Shaping a nanobody against a Brevibacillus DNA-entry nuclease

The starting design is a 125-residue nanobody that rests all three CDR loops on a largely helical surface of its target, a DNA-entry nuclease from Brevibacillus (possibly just one domain of it). Every structure and binding effect here is computed rather than measured.

Target: MMFHPDFHPNQGKPFSDEETAYLCKFYATDTLKSLSLALGRLEKSLEYRIKYLKKKALFDYYRAKWDRQMNA

Starting design: QVQLQESGGGLVQPGGSLRLSCAASGLTFLPAVMGWFRQAPGKEREFVAMINRFTGYTDYADSVKGRFTISRDNGKNTVYLQMDSLKPEDTAVYYCAAMRRYTDLLPPPGEYDSWGQGTQVTVSS

The two are predicted to dock like this:
């Protein structure tokens, strides 16, 4: 989906820890379309974020961070 | 589990205003969606308003559009419902609700996984 300011209000903004944790936690269970809706960012930007986090070995860290913060 | 506590209900005259608050606790990360529902005696619980916490997207029931405004405080774990131009038909118990995941633009009530205890709003002369 092409950029649209009404659907992608966060596109181009830095990812917060909270957004990153949400993305990593639900990446395996939610479609990129749903994640794009939730975070207000292009699907491609989410894919690049995931690729970056996996390259830096941070994906599992953020996925686990969501569990520690939401399931306390 | 997130704990939700409503406040701000009360008795008000028609045309008056109230501001409801819902505080979320027990979490460092807040749910993706927070919203308000209401239930009048003998009626089904109905959707009032919702906000996507990441994007600021809001939606309202047709019956409250233009009169109610949902908002959130980024510095606090609180969501507000500003209710203006209140009518007797707005009399109900108002419930705060939360949804961990946001996957539908218009989520059905069953998608909300946390609920508050409710706060009474009464609009009467």
């Amino acid at each position: 989906m092409m950029f649209h300011p009404d659907f992608h209000p966060n596109q181009g903004k830095p990812f917060s820890d909270e957004e990153t944790a949400y993305l990593c936690k639900f990446y395996a269970t939610d479609t990129l379309k749903s994640l794009s809706l939730a975070l207000g960012r292009l699907e491609k930007s989410l894919e690049y974020r995931i690729k970056y986090l996996k390259k830096k070995a941070l994906f599992d860290y953020y996925r686990a961070k969501w569990d520690r913060q939401m399931n306390a | 589990q997130v704990q939700l506590q409503e406040s701000g209900g009360g008795l008000v005259q028609p045309g008056g205003s109230l501001r409801l608050s819902c505080a979320a606790s027990g979490l460092t990360f807040l749910p993706a969606v927070m919203g308000w529902f209401r239930q009048a005696p003998g009626k089904e619980r109905e959707f009032v308003a919702m906000i996507n916490r990441f994007t600021g997207y809001t939606d309202y029931a047709d019956s409250v559009k233009g009169r109610f405004t949902i908002s959130r405080d980024n510095g606090k774990n609180t969501v507000y419902l500003q209710m203006d131009s209140l009518k007797p038909e707005d009399t109900a118990v108002y419930y705060c609700a939360a949804m961990r995941r946001y996957t539908d633009l218009l989520p059905p009530p069953g998608e909300y996984d946390s609920w508050g205890q409710g706060t009474q709003v009464t609009v009467s002369s």

Numbering runs sequentially along each chain, not by an antibody scheme. In the binder's CDR1, Phe29 lies against target Glu18, Ala21, Lys65, Trp66 and Gln69. In CDR2, Asn52 hydrogen-bonds to the target's Ala38 backbone, Arg53 pairs with its Glu18, and Phe54 nestles around its Tyr22 and Leu39. In CDR3, Arg101 forms a salt bridge with target Asp30, and Tyr102 rests on target Leu37 and Ala38. Each mutant is made from, and compared with, the best design so far.

Is F29G/N52E likely to harm binding? Prediction: yes, severely. Glycine removes the broad CDR1 ring, while glutamate puts a longer, charged side chain where the binder's Asn52 meets the target's backbone. No reliable bound structure emerges, so neither edit can be singled out.

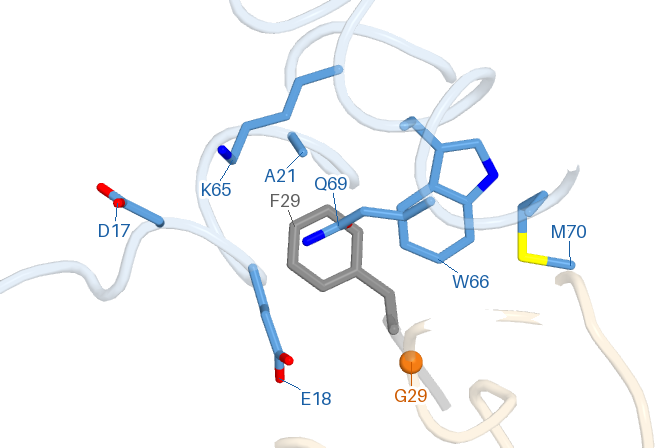
F29G near target Glu18, Trp66 and Gln69, with the old side chain gray, the new one orange and target residues blue. In every panel, a dashed line is a polar contact in that particular model; the discussion ignores those that don't recur across predictions.

Is F29G/L30I/P107R better, worse or the same for binding? Prediction: much worse. The binder's Gly29 trades the ring's packing for a backbone hydrogen bond to target Gln69. Ile30 only grazes target Trp66 and lacks Leu30's backbone bond to target Glu18. Position 107 of CDR3 has no stable contact either way, yet nearby Thr103 loses its packing on target Ser34.

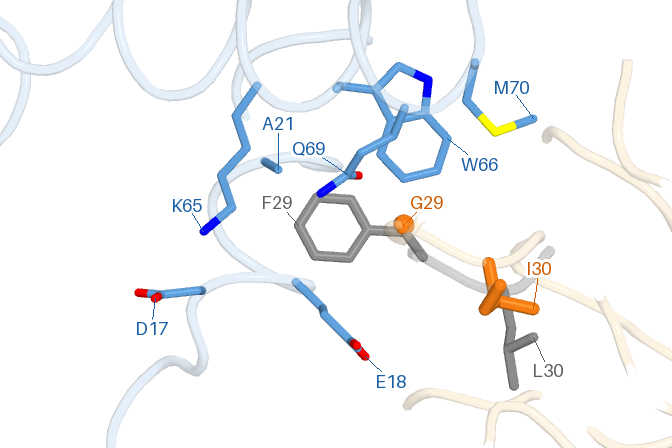
F29G and L30I beside target Glu18, Trp66 and Gln69.

Say we engineer P31I/R100L into the binder: gain, loss or no real change? Prediction: a large loss. In CDR3, Arg100 rests on target Met70, whereas leucine merely brushes target Tyr22 and Phe26. Binder position 31 makes no lasting contact, but its neighbours Thr28 and Leu30 lose their hydrogen bonds to target Gln69 and Glu18, suggesting that CDR1 shifts.

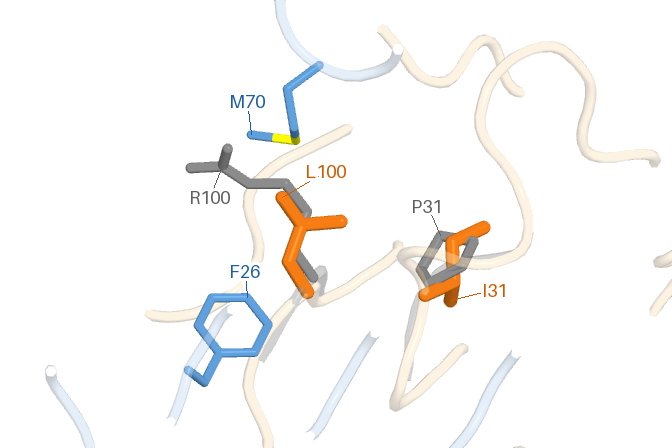
R100L and P31I with target Phe26 and Met70.

Does N52E/R100L hurt binding? Prediction: yes, badly. The edits replace the binder side chains that reach the target's Ala38 backbone and Met70, and the mutant finds no convincing placement. Glutamate cannot donate a hydrogen bond as asparagine does, which may contribute.

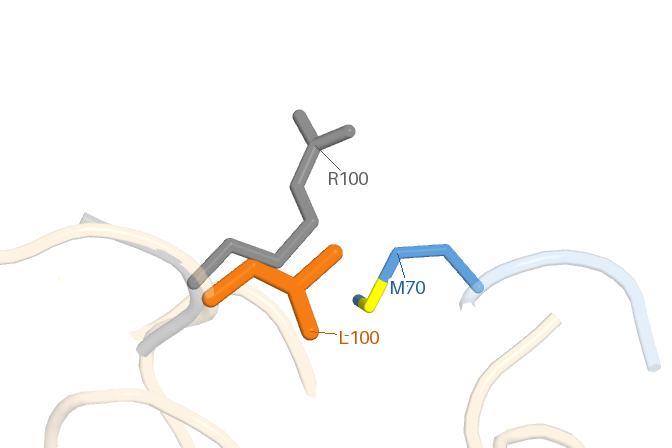
R100L next to target Met70.

What verdict would you give F29G/A32S/L105S? Prediction: very unfavourable for binding. Besides losing Phe29, the binder becomes more polar where Ala32 meets target Tyr22 and Leu105 skims target Leu37. Losing so much nonpolar surface could matter, but the complex is too uncertain to tell.

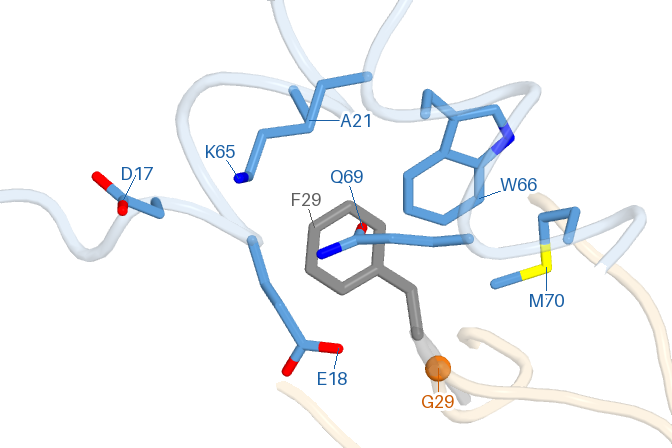
F29G with target Glu18, Ala21, Lys65, Trp66 and Gln69.

How would N52F/T103L change engagement with the target? Prediction: it weakens greatly. The binder's Phe52 gives up the bond to target Ala38 and hardly reaches target Leu37, while Thr55 slips off target Leu39. In CDR3, Leu103 meets target Ser34 through a backbone hydrogen bond in place of packing. A bulky ring seems a poor substitute for the small amide.

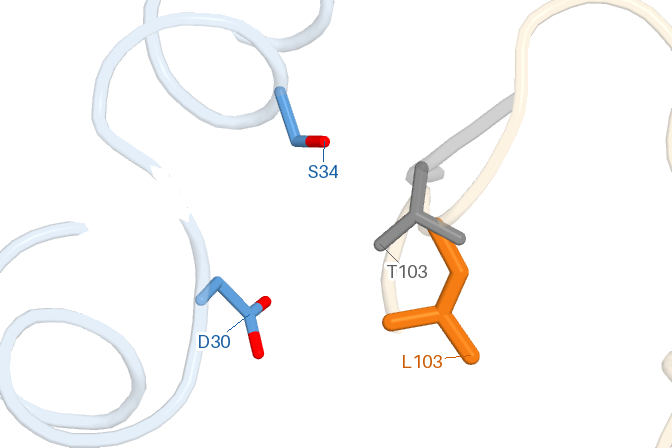
T103L beside target Asp30 and Ser34.

Is F54L/T55N/R100T likely to be harmful to binding? Prediction: yes, very. The binder's Leu54 keeps the backbone bond to target Asn10 but loses target Glu19 and Ala38. Asn55 exchanges packing on target Pro9 and Leu39 for bonds to the target's Leu37 and Ala38 backbone, and Thr100 makes only glancing contacts. The new hydrogen bonds apparently cannot repay the lost packing.

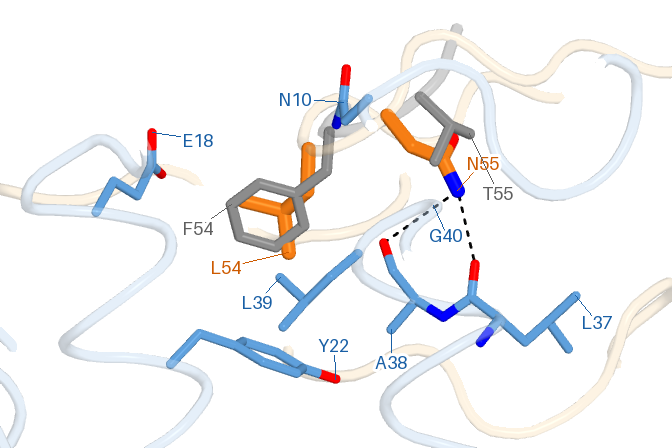
F54L and T55N among target Asn10, Glu18, Tyr22 and Leu37 to Gly40.

Does A32T/N52D bind better, worse or the same? Prediction: far worse, with no dependable bound structure. Threonine adds bulk against target Tyr22. Aspartate matches asparagine's size but offers a negative charge and no donor to the target's Ala38 backbone. Either could be responsible.

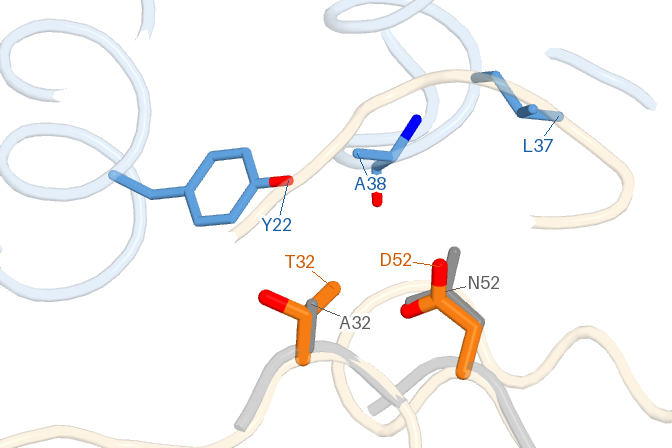
N52D and A32T laid onto the earlier design's pose, near target Tyr22, Leu37 and Ala38.

Suppose we introduce F29M/A32M: does binding gain, lose or hold? Prediction: it loses heavily. The binder's Met29 keeps much of the ring's patch and adds target Met70, but leaves target Ala21 and Lys65. Met32 reaches past target Tyr22 to Ala38, which the binder's Phe54 now loses, perhaps through crowding. Leu30's bond to target Glu18 also goes.

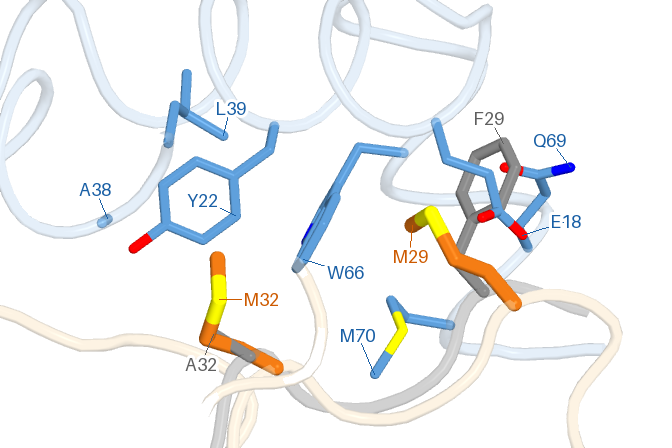
F29M and A32M with target Glu18, Tyr22, Ala38, Trp66 and Gln69.

Does F29G/G110S hurt binding? Prediction: no, it helps, and both edits are carried forward. The binder's Gly29 bonds backbone to backbone with target Gln69, while Ser110 in CDR3 makes no stable contact. Thr28 and Leu30 lose their earlier hydrogen bonds, and Phe54 leaves target Ala38. Evidently the ring at 29 is dispensable in this setting, though the contacts do not explain why this pairing fares better than earlier ones.

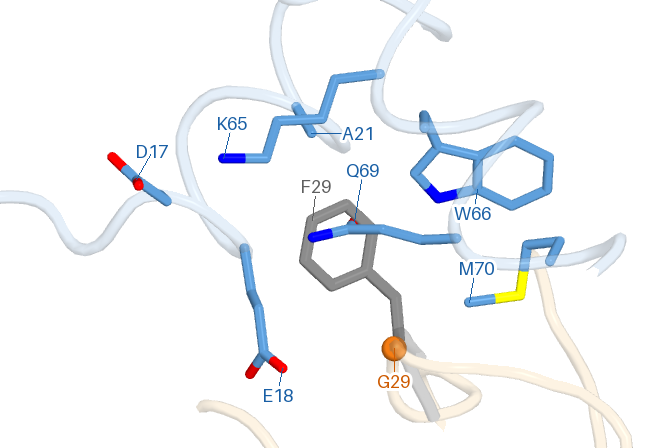
F29G beside target Glu18, Trp66, Gln69 and Met70.

What is your verdict on R53G/Y57S? Prediction: favourable; binding goes up, and this becomes the best design so far. In CDR2, Gly53 abandons the salt bridge with target Glu18, and Ser57 lightly touches target Pro9 where tyrosine had no firm contact. Smaller side chains may let the loop settle, but the contacts show no clear cause.

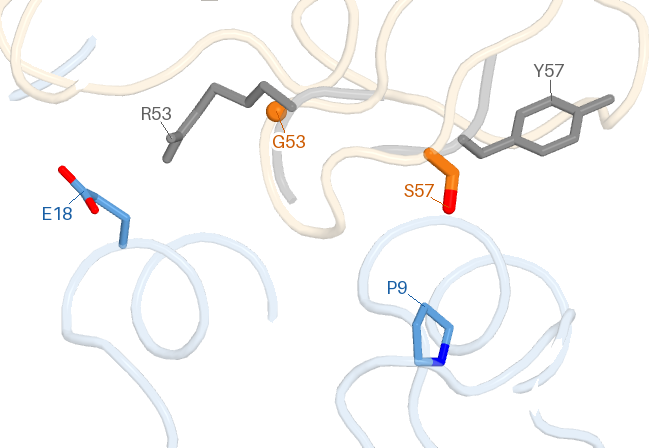
R53G and Y57S with target Pro9 and Glu18.

How would A32R/Y102D change engagement? Prediction: it weakens sharply, and no credible complex forms. A long, charged side chain replaces the binder's alanine against target Tyr22, and a short acid replaces the ring on target Leu37 and Ala38. These largely nonpolar surfaces probably suit charges poorly.

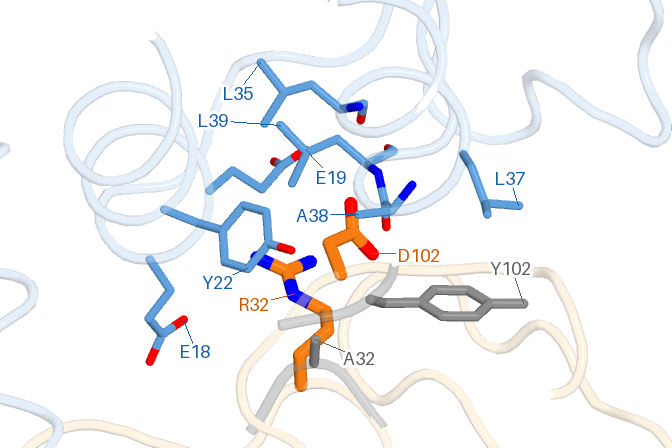
Y102D and A32R laid onto the earlier design's pose, near target Tyr22, Leu37 and Ala38.

Is N52E/P108G likely to harm binding? Prediction: yes, greatly. The binder's Glu52 loses the bond to target Ala38 and only grazes target Leu37. Although Phe54 regains target Ala38, the binder's Ala32, Thr55 and Thr103 lose packing on target Tyr22, Leu39 and Ser34. Position 108 has no regular contact, which casts suspicion on the glutamate, though glycine could loosen CDR3.

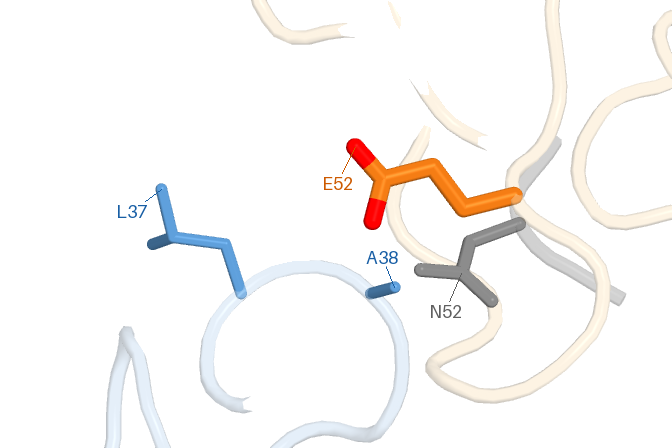
N52E beside target Leu37 and Ala38.

Is L27I/L30P/A32V better, worse or the same for binding? Prediction: worse. These CDR1 positions still rest on target Met70, Glu18 and Tyr22, respectively, so the contacts leave the decline unexplained. Branched side chains and proline may restrict the loop's fit.

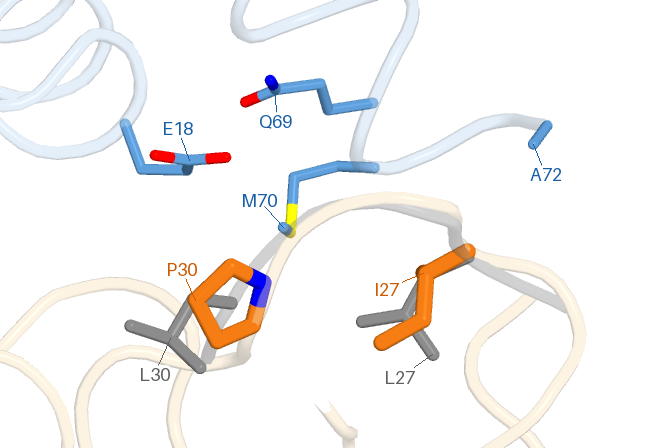
L27I and L30P with target Glu18, Gln69 and Met70.

Say we build in L27Y/T28L: gain, loss or no real change? Prediction: a loss. The binder's Tyr27 stays on target Met70 and Leu28 leans on target Gln69, but positions 28 and 29 both lose their bonds to Gln69's backbone. Added bulk plausibly holds CDR1 away from it.

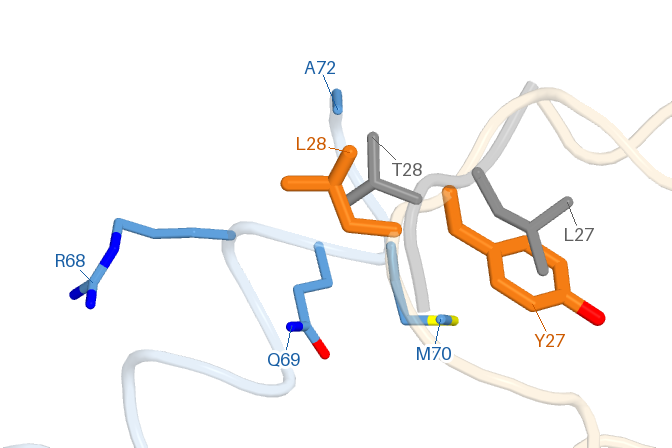
T28L and L27Y beside target Arg68, Gln69, Met70 and Ala72.

Does L30I/P31L/R100L hurt binding? Prediction: no, it helps, and all three edits are kept. The binder's Ile30 stays on target Glu18, and Leu31 drops proline's faint contact with target Met70. Leu100 also leaves Met70 but retains target Trp66, a natural nonpolar partner, while Asn52 adds a bond to the target's Leu37 backbone. L30I and R100L both appeared in poorer mutants, so their effects may depend on the surrounding sequence.

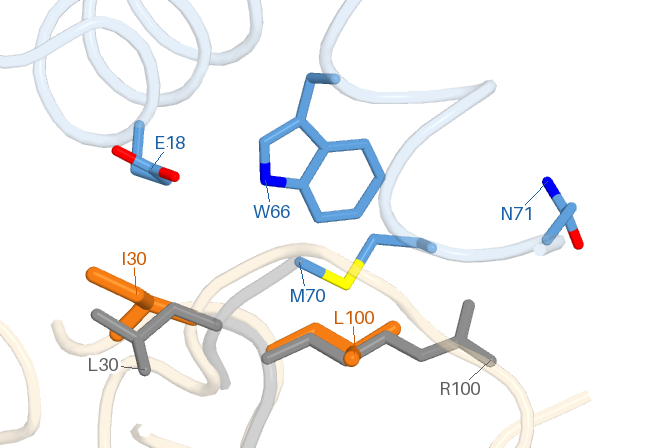
R100L and L30I with target Glu18, Trp66 and Met70.

The best design overall carries F29G/L30I/P31L/R53G/Y57S/R100L/G110S. It is predicted to bind far better than the start, with a confidently modelled interface.

Final design: QVQLQESGGGLVQPGGSLRLSCAASGLTGILAVMGWFRQAPGKEREFVAMINGFTGSTDYADSVKGRFTISRDNGKNTVYLQMDSLKPEDTAVYYCAAMLRYTDLLPPPSEYDSWGQGTQVTVSS

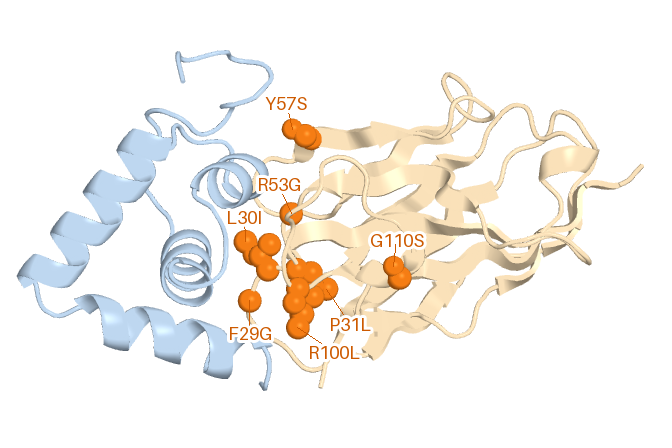
The final complex, target pale blue and binder pale orange, with side chains that differ from the start as orange spheres.

What does this target want? No edit was tested alone, but the predictions favor a CDR1 whose backbone bonds to target Gln69 through Thr28 and Gly29, with Leu27 on target Met70, Ile30 on target Glu18 and a small Ala32 against target Tyr22. In CDR2 they favor the neutral amide of Asn52 at the target's Leu37 and Ala38 backbone, an aromatic Phe54 against target Glu18, Glu19, Tyr22 and Leu39, and a compact Thr55 on target Pro9 and Leu39. In CDR3 they favor a nonpolar Leu100 on target Trp66, a positive Arg101 for target Asp30, an aromatic Tyr102 on target Leu37 and Ala38, and Thr103 at target Ser34.

The predictions argue against acids or a ring at binder position 52, anything larger than alanine at 32, extra bulk at 27 and 28, and giving up the rings at 54 and 102. Neither a ring at 29 nor the salt bridge to target Glu18 appears necessary.